The target is a Peptidase C51 domain-containing protein from Sphingomonadaceae.

Target sequence: MTTASLAWMTYALQLIGLREVPGPGNSAVIAGWLKGLKAWWFDDATPWCGVFVGHVLQKAGFALPKHWYRAKGWLDWGRACQPAYGAVCILDRDGGGHVFFVMKVSKNFVWGVGGNQGDKVCEAKFDRARVLGFRWPATLALPTALVLIADGGGALSRNEA

Starting antibody Fv, numbered sequentially along each chain: VH: QVQLVQSGAEVKKPGASVKVSCKASGYTDTQSFSNWMRQAPGQGLEWMGWIYISAGVTTYADKFQGRVTFTLDTSISTAYMELSRLRSDDTAVYYCARKGEGTPNTIFGYWGQGTLVTVSS VL: DVVMTQSPLSLPVTLGQPASISCRSSQSLLDSLGLTLLHWYLQKPGQSPQLLIYLADTRASGVPDRFSGSGSGTDFTLKISRVEAEDVGVYYCMQAFELPFTFGQGTKLEIK

Predicted starting complex, target first:
Amino acid sequence: MTTASLAWMTYALQLIGLREVPGPGNSAVIAGWLKGLKAWWFDDATPWCGVFVGHVLQKAGFALPKHWYRAKGWLDWGRACQPAYGAVCILDRDGGGHVFFVMKVSKNFVWGVGGNQGDKVCEAKFDRARVLGFRWPATLALPTALVLIADGGGALSRNEA
Amino acid sequence: QVQLVQSGAEVKKPGASVKVSCKASGYTDTQSFSNWMRQAPGQGLEWMGWIYISAGVTTYADKFQGRVTFTLDTSISTAYMELSRLRSDDTAVYYCARKGEGTPNTIFGYWGQGTLVTVSS
Amino acid sequence: DVVMTQSPLSLPVTLGQPASISCRSSQSLLDSLGLTLLHWYLQKPGQSPQLLIYLADTRASGVPDRFSGSGSGTDFTLKISRVEAEDVGVYYCMQAFELPFTFGQGTKLEIK
């Protein structure tokens, strides 16, 4: 089987650069994105990593978990898998969690594209010790596990959710 | 100064392959795509696909699937497009493009100068 | 694929007069996040395309404020309040709502 079934990763990567509400002088694009998110999701500054993952998966035609807007609400979504390209990864964090799509993995780190990573959609690197689980769409065959890469490269993300 | 500089014009026979390069200078964002478009003489623009710089993940428009390959050499900040089994109707100017600062990946803020590929017998 | 239809395809304009270019998509370009994924490019004679307007109504850096974009859903308009000689070229709309990204046929703006 080829990789043609990873439409959601294409959607996720399209959204890189989307930012949280900017101060004065930021682009109208960023302000419009955050206004749209607040208009039909929540009235408060809710961490939006779960919103991002939910939006991407819904666009790709997958059902969402009951509490998709919460990072740890994804622990029951789909089925467990090994670290794989496109898997949903859930991290532990003080006061909640973080959720994103896996791109690369090493012995000690995981890289992925997610929302609210430094107040934007971007690729970031995380300590693998924080991982609570990897999840895969229930309707698809389980993925091939990623080959581990070296631990090098990039600063760890510390500003996410 | 961001600049995308493409390789020079090429003349090819039907059935051959061509590889166009696109070197980025002043562009440091690896979480972006190198897009490829073409424009046949006197015609409009056509998107061929893109490659994600950080991870080398590709998406090809269906029309080109099986004939086009995008690759990267990150050590020299260069993206490549290779088109095989050329036909005369592949004669076009080929462009690379990338997003601008502070914009989403779907917005092509920087374009290369174009590479004319002529396919004739 | 999303089909993008521009009109007119040829637009002769007197210097200093306004110009208006229409772009219509075969489906809505409004995404679930409230963004309108429609961009405008200008290709001046002998040059590469350049970004003019993005997300339907936002001018790119360095674009004069005589250019404006509007519209949502399926119907979009690019306006030039006072055409100058440097505005000559072919204008393209492009949808970025779904892959493959697709362009309109182009509108060639010329000075009468």
């Amino acid at each position: 089987m080829t990789t043609a079934s990873l439409a959601w990763m294409t959607y996720a990567l399209q959204l890189i650069g989307l930012r949280e509400v900017p101060g004065p002088g930021n682009s109208a694009v960023i302000a419009g994105w955050l206004k749209g998110l607040k208009a039909w999701w929540f009235d408060d500054a809710t961490p939006w990593c779960g919103v991002f993952v939910g939006h991407v998966l819904q666009k790709a035609g997958f059902a969402l978990p009951k509490h998709w807007y919460r990072a740890k609400g994804w622990l029951d979504w789909g089925r467990a898998c090994q670290p794989a390209y496109g898997a949903v990864c859930i991290l532990d964090r003080d006061g909640g969690g973080h959720v994103f799509f896996v791109m690369k993995v090493s012995k000690n780190f995981v890289w992925g594209v997610g929302g609210n990573q430094g107040d934007k959609v971007c690729e970031a690197k995380f300590d693998r010790a924080r991982v609570l689980g990897f999840r895969w769409p229930a309707t698809l065959a389980l993925p091939t596990a990623l080959v581990l890469i070296a631990d090098g490269g990039g600063a760890l993300s510390r500003n996410e959710a | 100064q961001v600049q995308l500089v493409q390789s020079g014009a090429e003349v090819k026979k039907p059935g051959a392959s061509v590889k166009v390069s696109c070197k980025a200078s002043g562009y440091t964002d690896t979480q972006s795509f190198s897009n490829w478009m073409r424009q046949a003489p006197g015609q409009g623009l056509e998107w061929m696909g893109w490659i994600y710089i950080s991870a080398g993940v590709t998406t090809y428009a269906d029309k080109f699937q099986g004939r086009v390959t995008f690759t990267l050499d990150t050590s020299i900040s260069t993206a490549y497009m290779e088109l095989s089994r050329l036909r005369s109707d592949d004669t076009a100017v080929y462009y690379c493009a990338r997003k601008g600062e502070g914009t989403p990946n779907t917005i092509f803020g920087y374009w290369g100068q174009g590479t004319l590929v002529t396919v004739s017998s | 694929d999303v089909v993008m239809t521009q009109s007119p395809l040829s637009l002769p304009v007197t210097l200093g007069q306004p110009a208006s270019i229409s772009c219509r998509s075969s489906q809505s370009l409004l995404d679930s996040l409230g963004l309108t994924l429609l961009h405008w490019y200008l290709q001046k004679p002998g040059q590469s395309p350049q970004l003019l307007i993005y997300l339907a109504d936002t001018r790119a850096s360095g674009v004069p404020d005589r250019f404006s974009g509007s519209g949502s859903g399926t119907d979009f308009t690019l306006k030039i309040s006072r055409v100058e000689a440097e505005d000559v070229g072919v204008y393209y709309c492009m949808q970025a709502f779904e892959l493959p990204f697709t362009f309109g046929q182009g509108t060639k703006l010329e000075i009468k």

Nothing here is measured in a lab: every structure and every outcome is a computed prediction.

## Trial 1: heavy-chain 54

The binder with S to R at heavy-chain position 54 is predicted to fall far short of the incumbent, which is the starting design. S54, in CDR-H2, hydrogen bonds to target E123. Arginine looks like a natural partner for that glutamate, but the variant cannot be placed on the target with any confidence, so there are no reliable contacts to explain the loss. The swap is dropped.

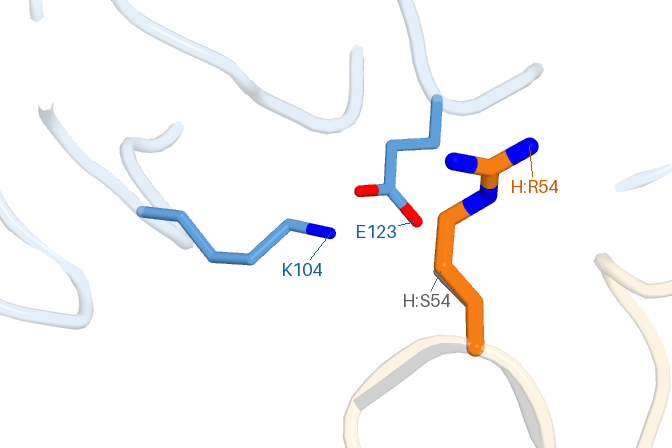
S to R at heavy-chain position 54, overlaid on the earlier design's pose, with the old side chain in gray, the new one in orange, and target K104 and E123 in blue. Each close-up shows one of several predicted models, with close polar atoms joined by dashes; the discussion ignores those that don't recur across predictions.

## Trial 2: heavy-chain 54

This trial tries S to N at heavy-chain position 54, and modelled binding holds about steady. Asparagine hydrogen bonds to target E123 just as serine does. One small, neutral donor appears to stand in for another without adding anything, and the incumbent stays.

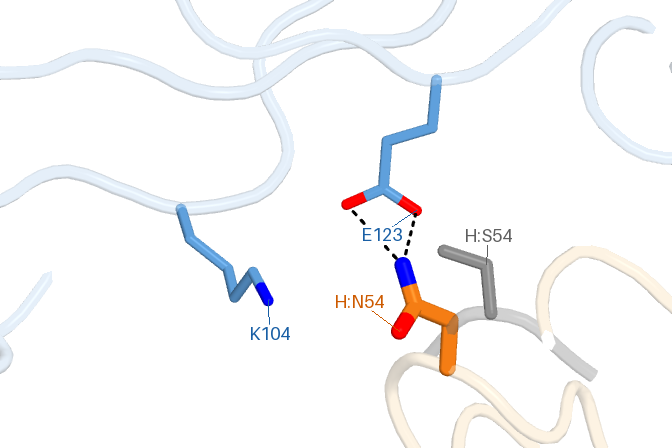
S to N at heavy-chain position 54, with target K104 and E123.

## Trial 3: heavy-chain 106

With T to I at heavy-chain position 106, the binder is predicted to outperform the incumbent. Either side chain at this CDR-H3 position rests against target Q14, and the new contacts arise elsewhere. Heavy-chain P104 meets target L18, heavy-chain N105 forms a backbone-to-backbone hydrogen bond with target I16, and light-chain L33 reaches target L15. Isoleucine keeps threonine's branched shape but is larger and nonpolar, which may seat the loop better along this stretch of the target. The swap is carried forward.

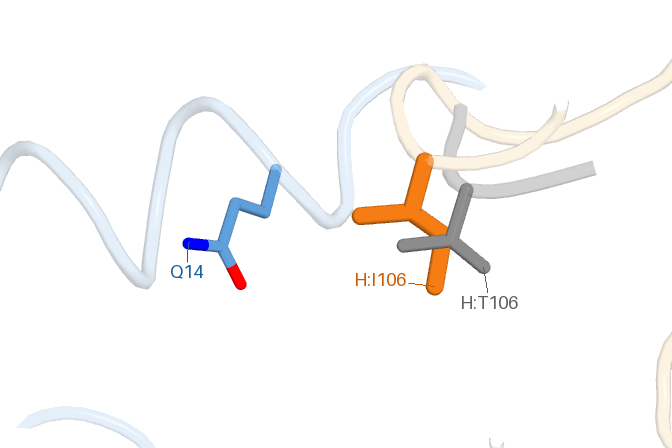
T to I at heavy-chain position 106, with target Q14.

## Trial 4: heavy-chain 104

The computed result for P to L at heavy-chain position 104 is essentially unaltered binding. Leucine keeps this CDR-H3 position's contact with target L18 and adds target G17. Heavy-chain G56, V57 and T58 also pick up contacts near the target's N-terminus. However, the backbone bond from heavy-chain N105 to target I16 disappears, as does the contact between light-chain L33 and target L15. The gains and losses plausibly cancel, and proline stays.

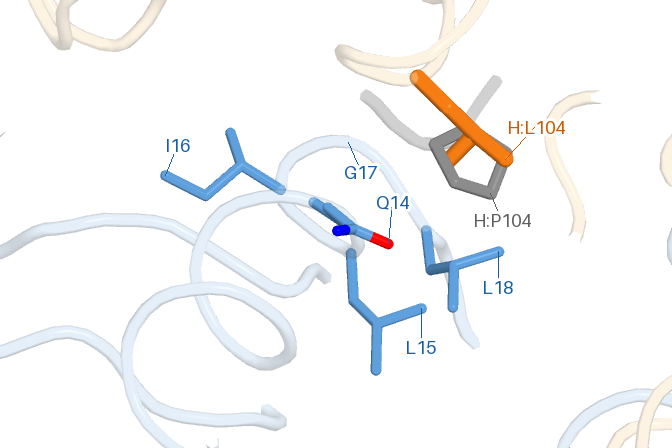
P to L at heavy-chain position 104, with target Q14, L15, I16, G17 and L18.

## Trial 5: heavy-chain 54

Should the binder carry S to R at heavy-chain position 54, now alongside I106, its affinity is expected to rise. Where serine offers a hydrogen bond, arginine lies against target E123 and forms a salt bridge with it, apparently outweighing the nearby positive charge of target K104. Heavy-chain F33 also gains contact with target Q14, and heavy-chain W50 with target T10 and L13.

The same swap fares very badly in trial 1, and the only difference in sequence is at heavy-chain position 106. One reading is that I106 steadies the complex enough for arginine to pair usefully. R54 joins the incumbent.

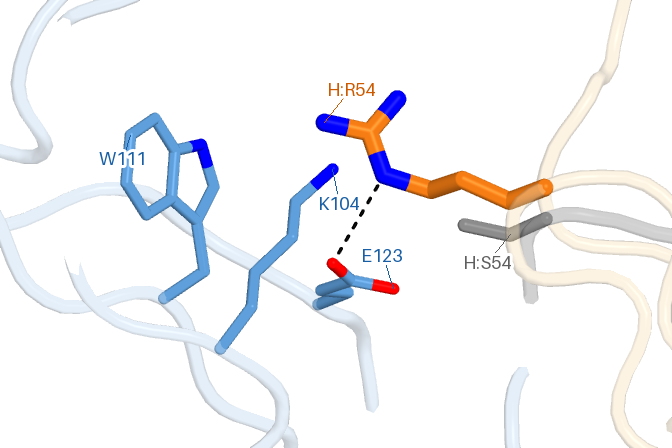
S to R at heavy-chain position 54, with target K104, W111 and E123.

## Trial 6: heavy-chain 31

The binder with Q to H at heavy-chain position 31 is predicted to underperform the incumbent by a wide margin. Q31, in CDR-H1, sits against target E123 and hydrogen bonds to its backbone. Histidine's stiffer ring may be unable to reproduce that bond, though this is only an inference, since the variant yields no trustworthy bound structure. Glutamine stays.

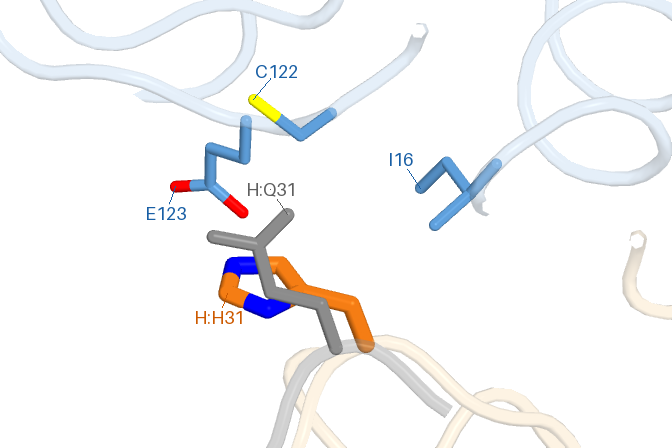
Q to H at heavy-chain position 31, with target I16, C122 and E123.

## Trial 7: heavy-chain 33

The swap is F to L at heavy-chain position 33, and modelled binding rises. Leucine touches target L13 and Q14 from CDR-H1, as phenylalanine does. Elsewhere, heavy-chain I106 gains a backbone-to-backbone hydrogen bond with target Q14, and heavy-chain R54 no longer sits close to the like charge of target K104. A smaller hydrophobic side chain may let the neighboring loops settle while covering the same patch. The swap is kept, together with I106 and R54.

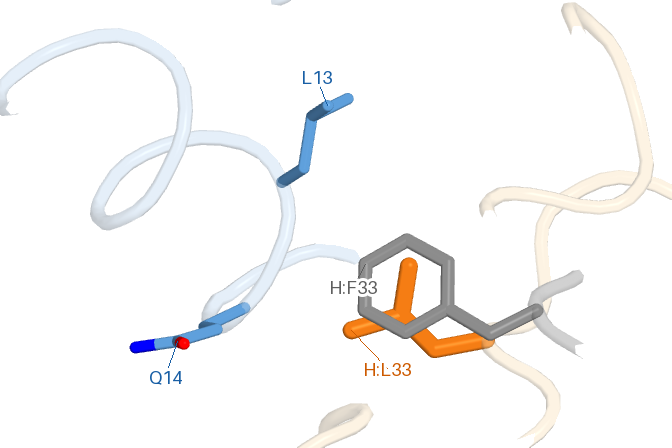
F to L at heavy-chain position 33, with target L13 and Q14.

## Trial 8: light-chain 33

With L to F at light-chain position 33, the binder is predicted to roughly match the incumbent. This CDR-L1 residue leans on target W33 and H55 in both versions, so the aromatic ring finds no new partner. The backbone bond between heavy-chain I106 and target Q14 is lost at no clear cost, which suggests that it does not alone explain trial 7. The swap is not kept.

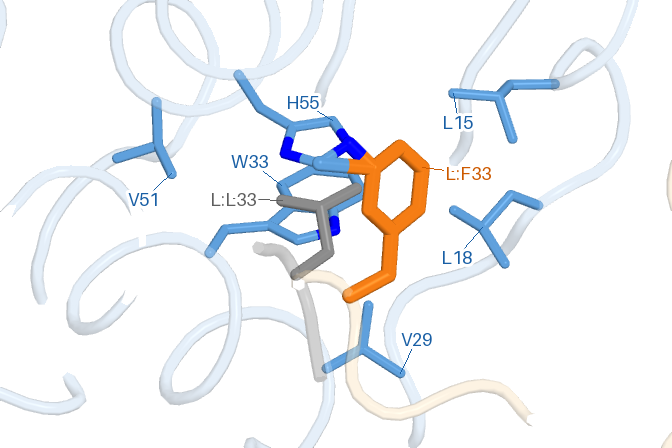
L to F at light-chain position 33, with target L15, L18, V29, W33, V51 and H55.

## Trial 9: light-chain 33

For L to M at light-chain position 33, computed binding is about the same. Flexible methionine keeps the contacts with target W33 and H55 and extends to target L15, while light-chain L35 meets target V29. This patch seems to accept several hydrophobic shapes without rewarding the extra reach. Leucine stays.

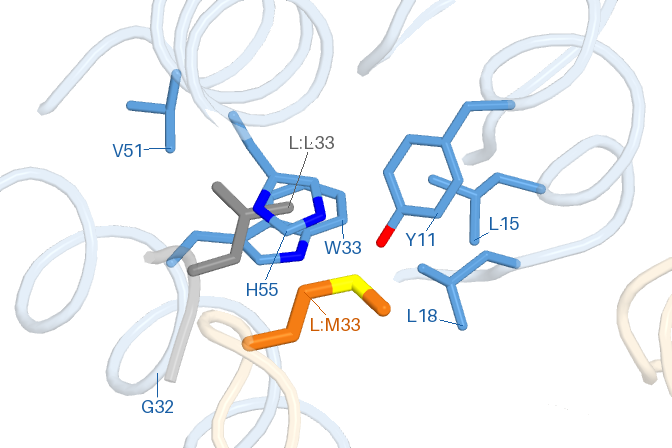
L to M at light-chain position 33, with target residues including L15, W33 and H55.

## Trial 10: heavy-chain 102

If the binder carries G to D at heavy-chain position 102, its affinity is expected to hold steady. Glycine, in CDR-H3, only grazes target G17 and R19, whereas aspartate lies against that arginine and forms a salt bridge. The pairing may only just repay the cost of stripping water from the charges and giving up glycine's flexibility. The incumbent is unchanged.

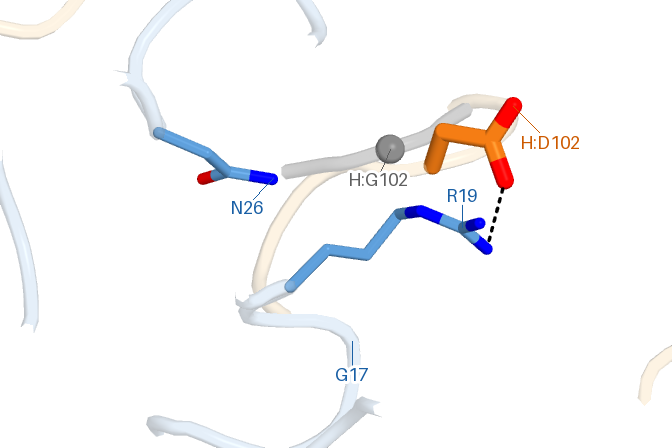
G to D at heavy-chain position 102, with target G17, R19 and N26.

## Trial 11: light-chain 99

The binder with L to Y at light-chain position 99 comes out level with the incumbent in the prediction. Leucine, in CDR-L3, makes only glancing contact with target T10 and Q14. Tyrosine presses against target T10 and Y11 and hydrogen bonds to target Q14, and light-chain L35 reaches target V29. In exchange, heavy-chain W50 loses both its hydrogen bond and its packing with target Q14, and heavy-chain L33 leaves target L13. Tyrosine seems to compete with the heavy chain for the same surface, and it is not adopted.

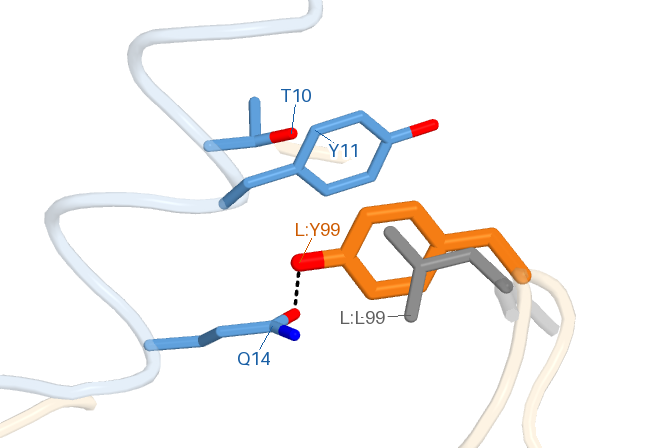
L to Y at light-chain position 99, with target T10, Y11 and Q14.

## Trial 12: light-chain 54

This trial tries Y to N at light-chain position 54, and modelled binding hardly moves. The framework tyrosine just brushes target N26, and the shorter asparagine has no consistent contact with the target. So light a touch appears to be worth little. Tyrosine stays.

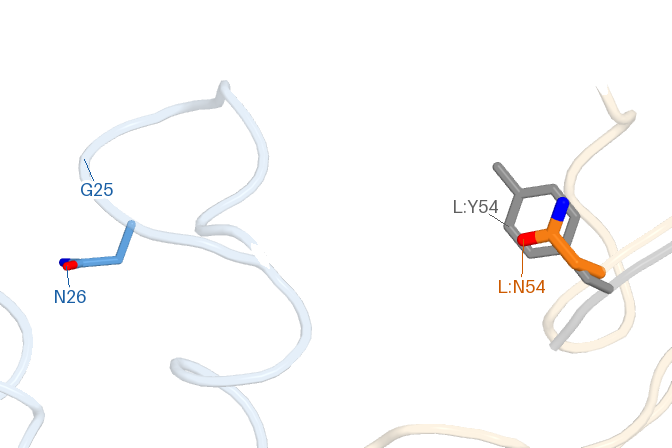
Y to N at light-chain position 54, with target G25 and N26.

## Trial 13: light-chain 59

With R to Y at light-chain position 59, the binder is predicted to perform much like the incumbent. Neither side chain at this CDR-L2 position holds a contact with the target, which probably explains why trading a charge for a ring matters so little. Heavy-chain P104 gains contact with target G17, without evident benefit. The swap is set aside.

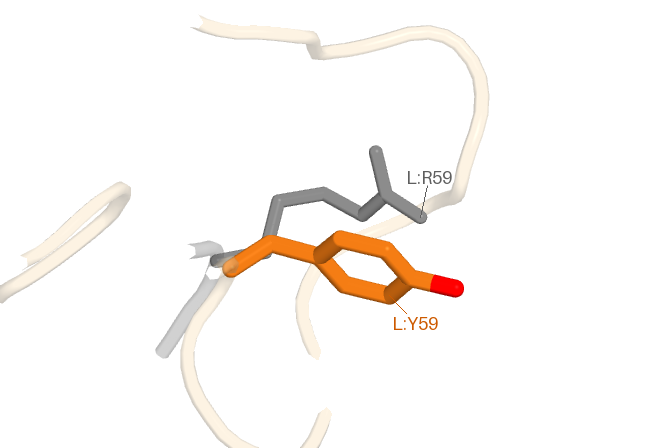
R to Y at light-chain position 59, with no target residue near enough to be drawn.

## Trial 14: light-chain 54

Computed binding for Y to L at light-chain position 54 is essentially unaltered. Leucine, like asparagine, gives up tyrosine's faint contact with target N26. With polar and nonpolar replacements faring alike, the position seems to lie outside the working interface. The incumbent stays.

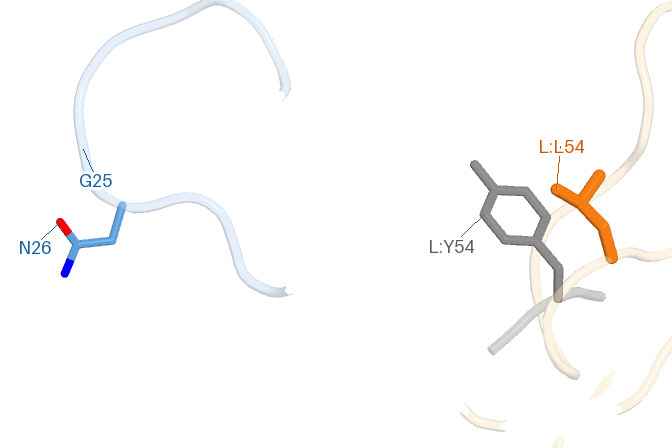
Y to L at light-chain position 54, with target G25 and N26.

## Trial 15: heavy-chain 33

Should the binder carry L to I at heavy-chain position 33, its predicted affinity stays about level. Isoleucine covers target L13 and Q14 as leucine does. Taken with trial 7, this suggests that a medium aliphatic side chain suits the spot better than phenylalanine, wherever it branches. Leucine is retained.

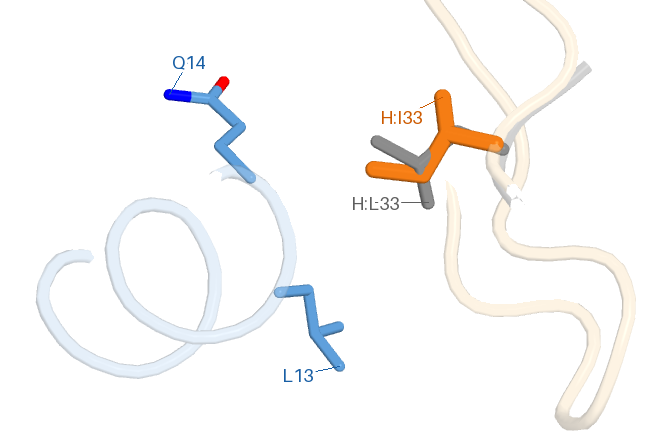
L to I at heavy-chain position 33, with target L13 and Q14.

## Trial 16: heavy-chain 102

The binder with G to N at heavy-chain position 102 is predicted to bind about as well as the incumbent. Asparagine rests against target R19 and hydrogen bonds to it, where glycine scarcely reaches. Neither a charged nor a neutral partner for this target loop arginine brings a clear gain, perhaps because water serves it about as well. Glycine stays.

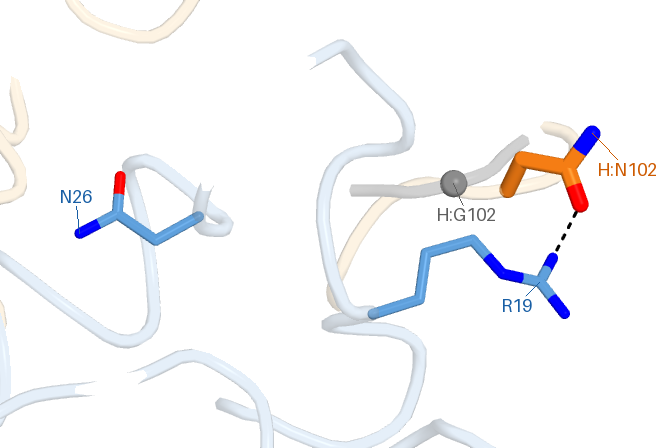
G to N at heavy-chain position 102, with target R19 and N26.

## The resulting design

The best design is the incumbent from trial 7. It carries three heavy-chain swaps: T to I at position 106, S to R at position 54 and F to L at position 33. It is predicted to bind far better than the starting design, and its interface is modelled with confidence.

Final sequence: VH: QVQLVQSGAEVKKPGASVKVSCKASGYTDTQSLSNWMRQAPGQGLEWMGWIYIRAGVTTYADKFQGRVTFTLDTSISTAYMELSRLRSDDTAVYYCARKGEGTPNIIFGYWGQGTLVTVSS VL: DVVMTQSPLSLPVTLGQPASISCRSSQSLLDSLGLTLLHWYLQKPGQSPQLLIYLADTRASGVPDRFSGSGSGTDFTLKISRVEAEDVGVYYCMQAFELPFTFGQGTKLEIK

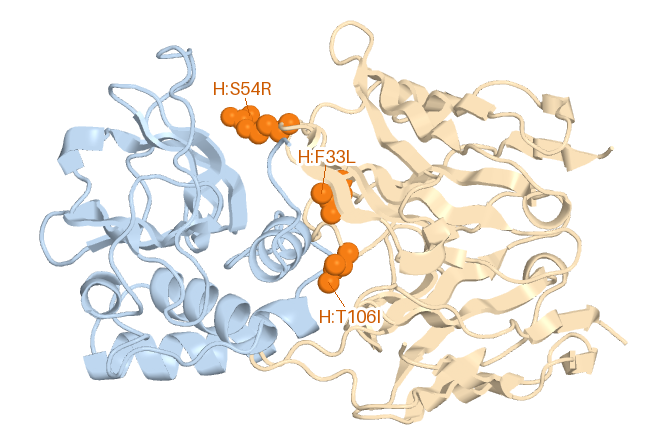
The whole final complex, with the target in pale blue, the binder in pale orange, and the side chains that differ from the start as orange spheres.

## What this target wants

The predictions favor a binder that fits closely along target L13 to L18. Heavy-chain L33 and W50 cover target L13 and Q14, while heavy-chain N105 and I106 hydrogen bond to the backbone of this stretch. Isoleucine is preferred to threonine at heavy-chain position 106, and leucine or isoleucine suits heavy-chain position 33. Both improvements keep the side chain's own packing partners and come with new contacts nearby.

Around target E123, the predictions favor glutamine at heavy-chain position 31 for its bond to the backbone, and arginine at heavy-chain position 54 for a salt bridge, provided heavy-chain I106 is present. Heavy-chain Y52 also hydrogen bonds to this glutamate, though it is never varied, nor are W50 and N105. Against target W33 and H55, leucine, phenylalanine and methionine serve about equally at light-chain position 33.

The swaps to avoid, according to the predictions, are histidine at heavy-chain position 31, and arginine at heavy-chain position 54 while position 106 is still threonine. Extra contacts from heavy-chain positions 102 and 104 or light-chain position 99 bring no clear benefit, and at the latter two they come at the expense of existing ones. The swaps tried at light-chain positions 54 and 59, which hardly reach the target, make little difference.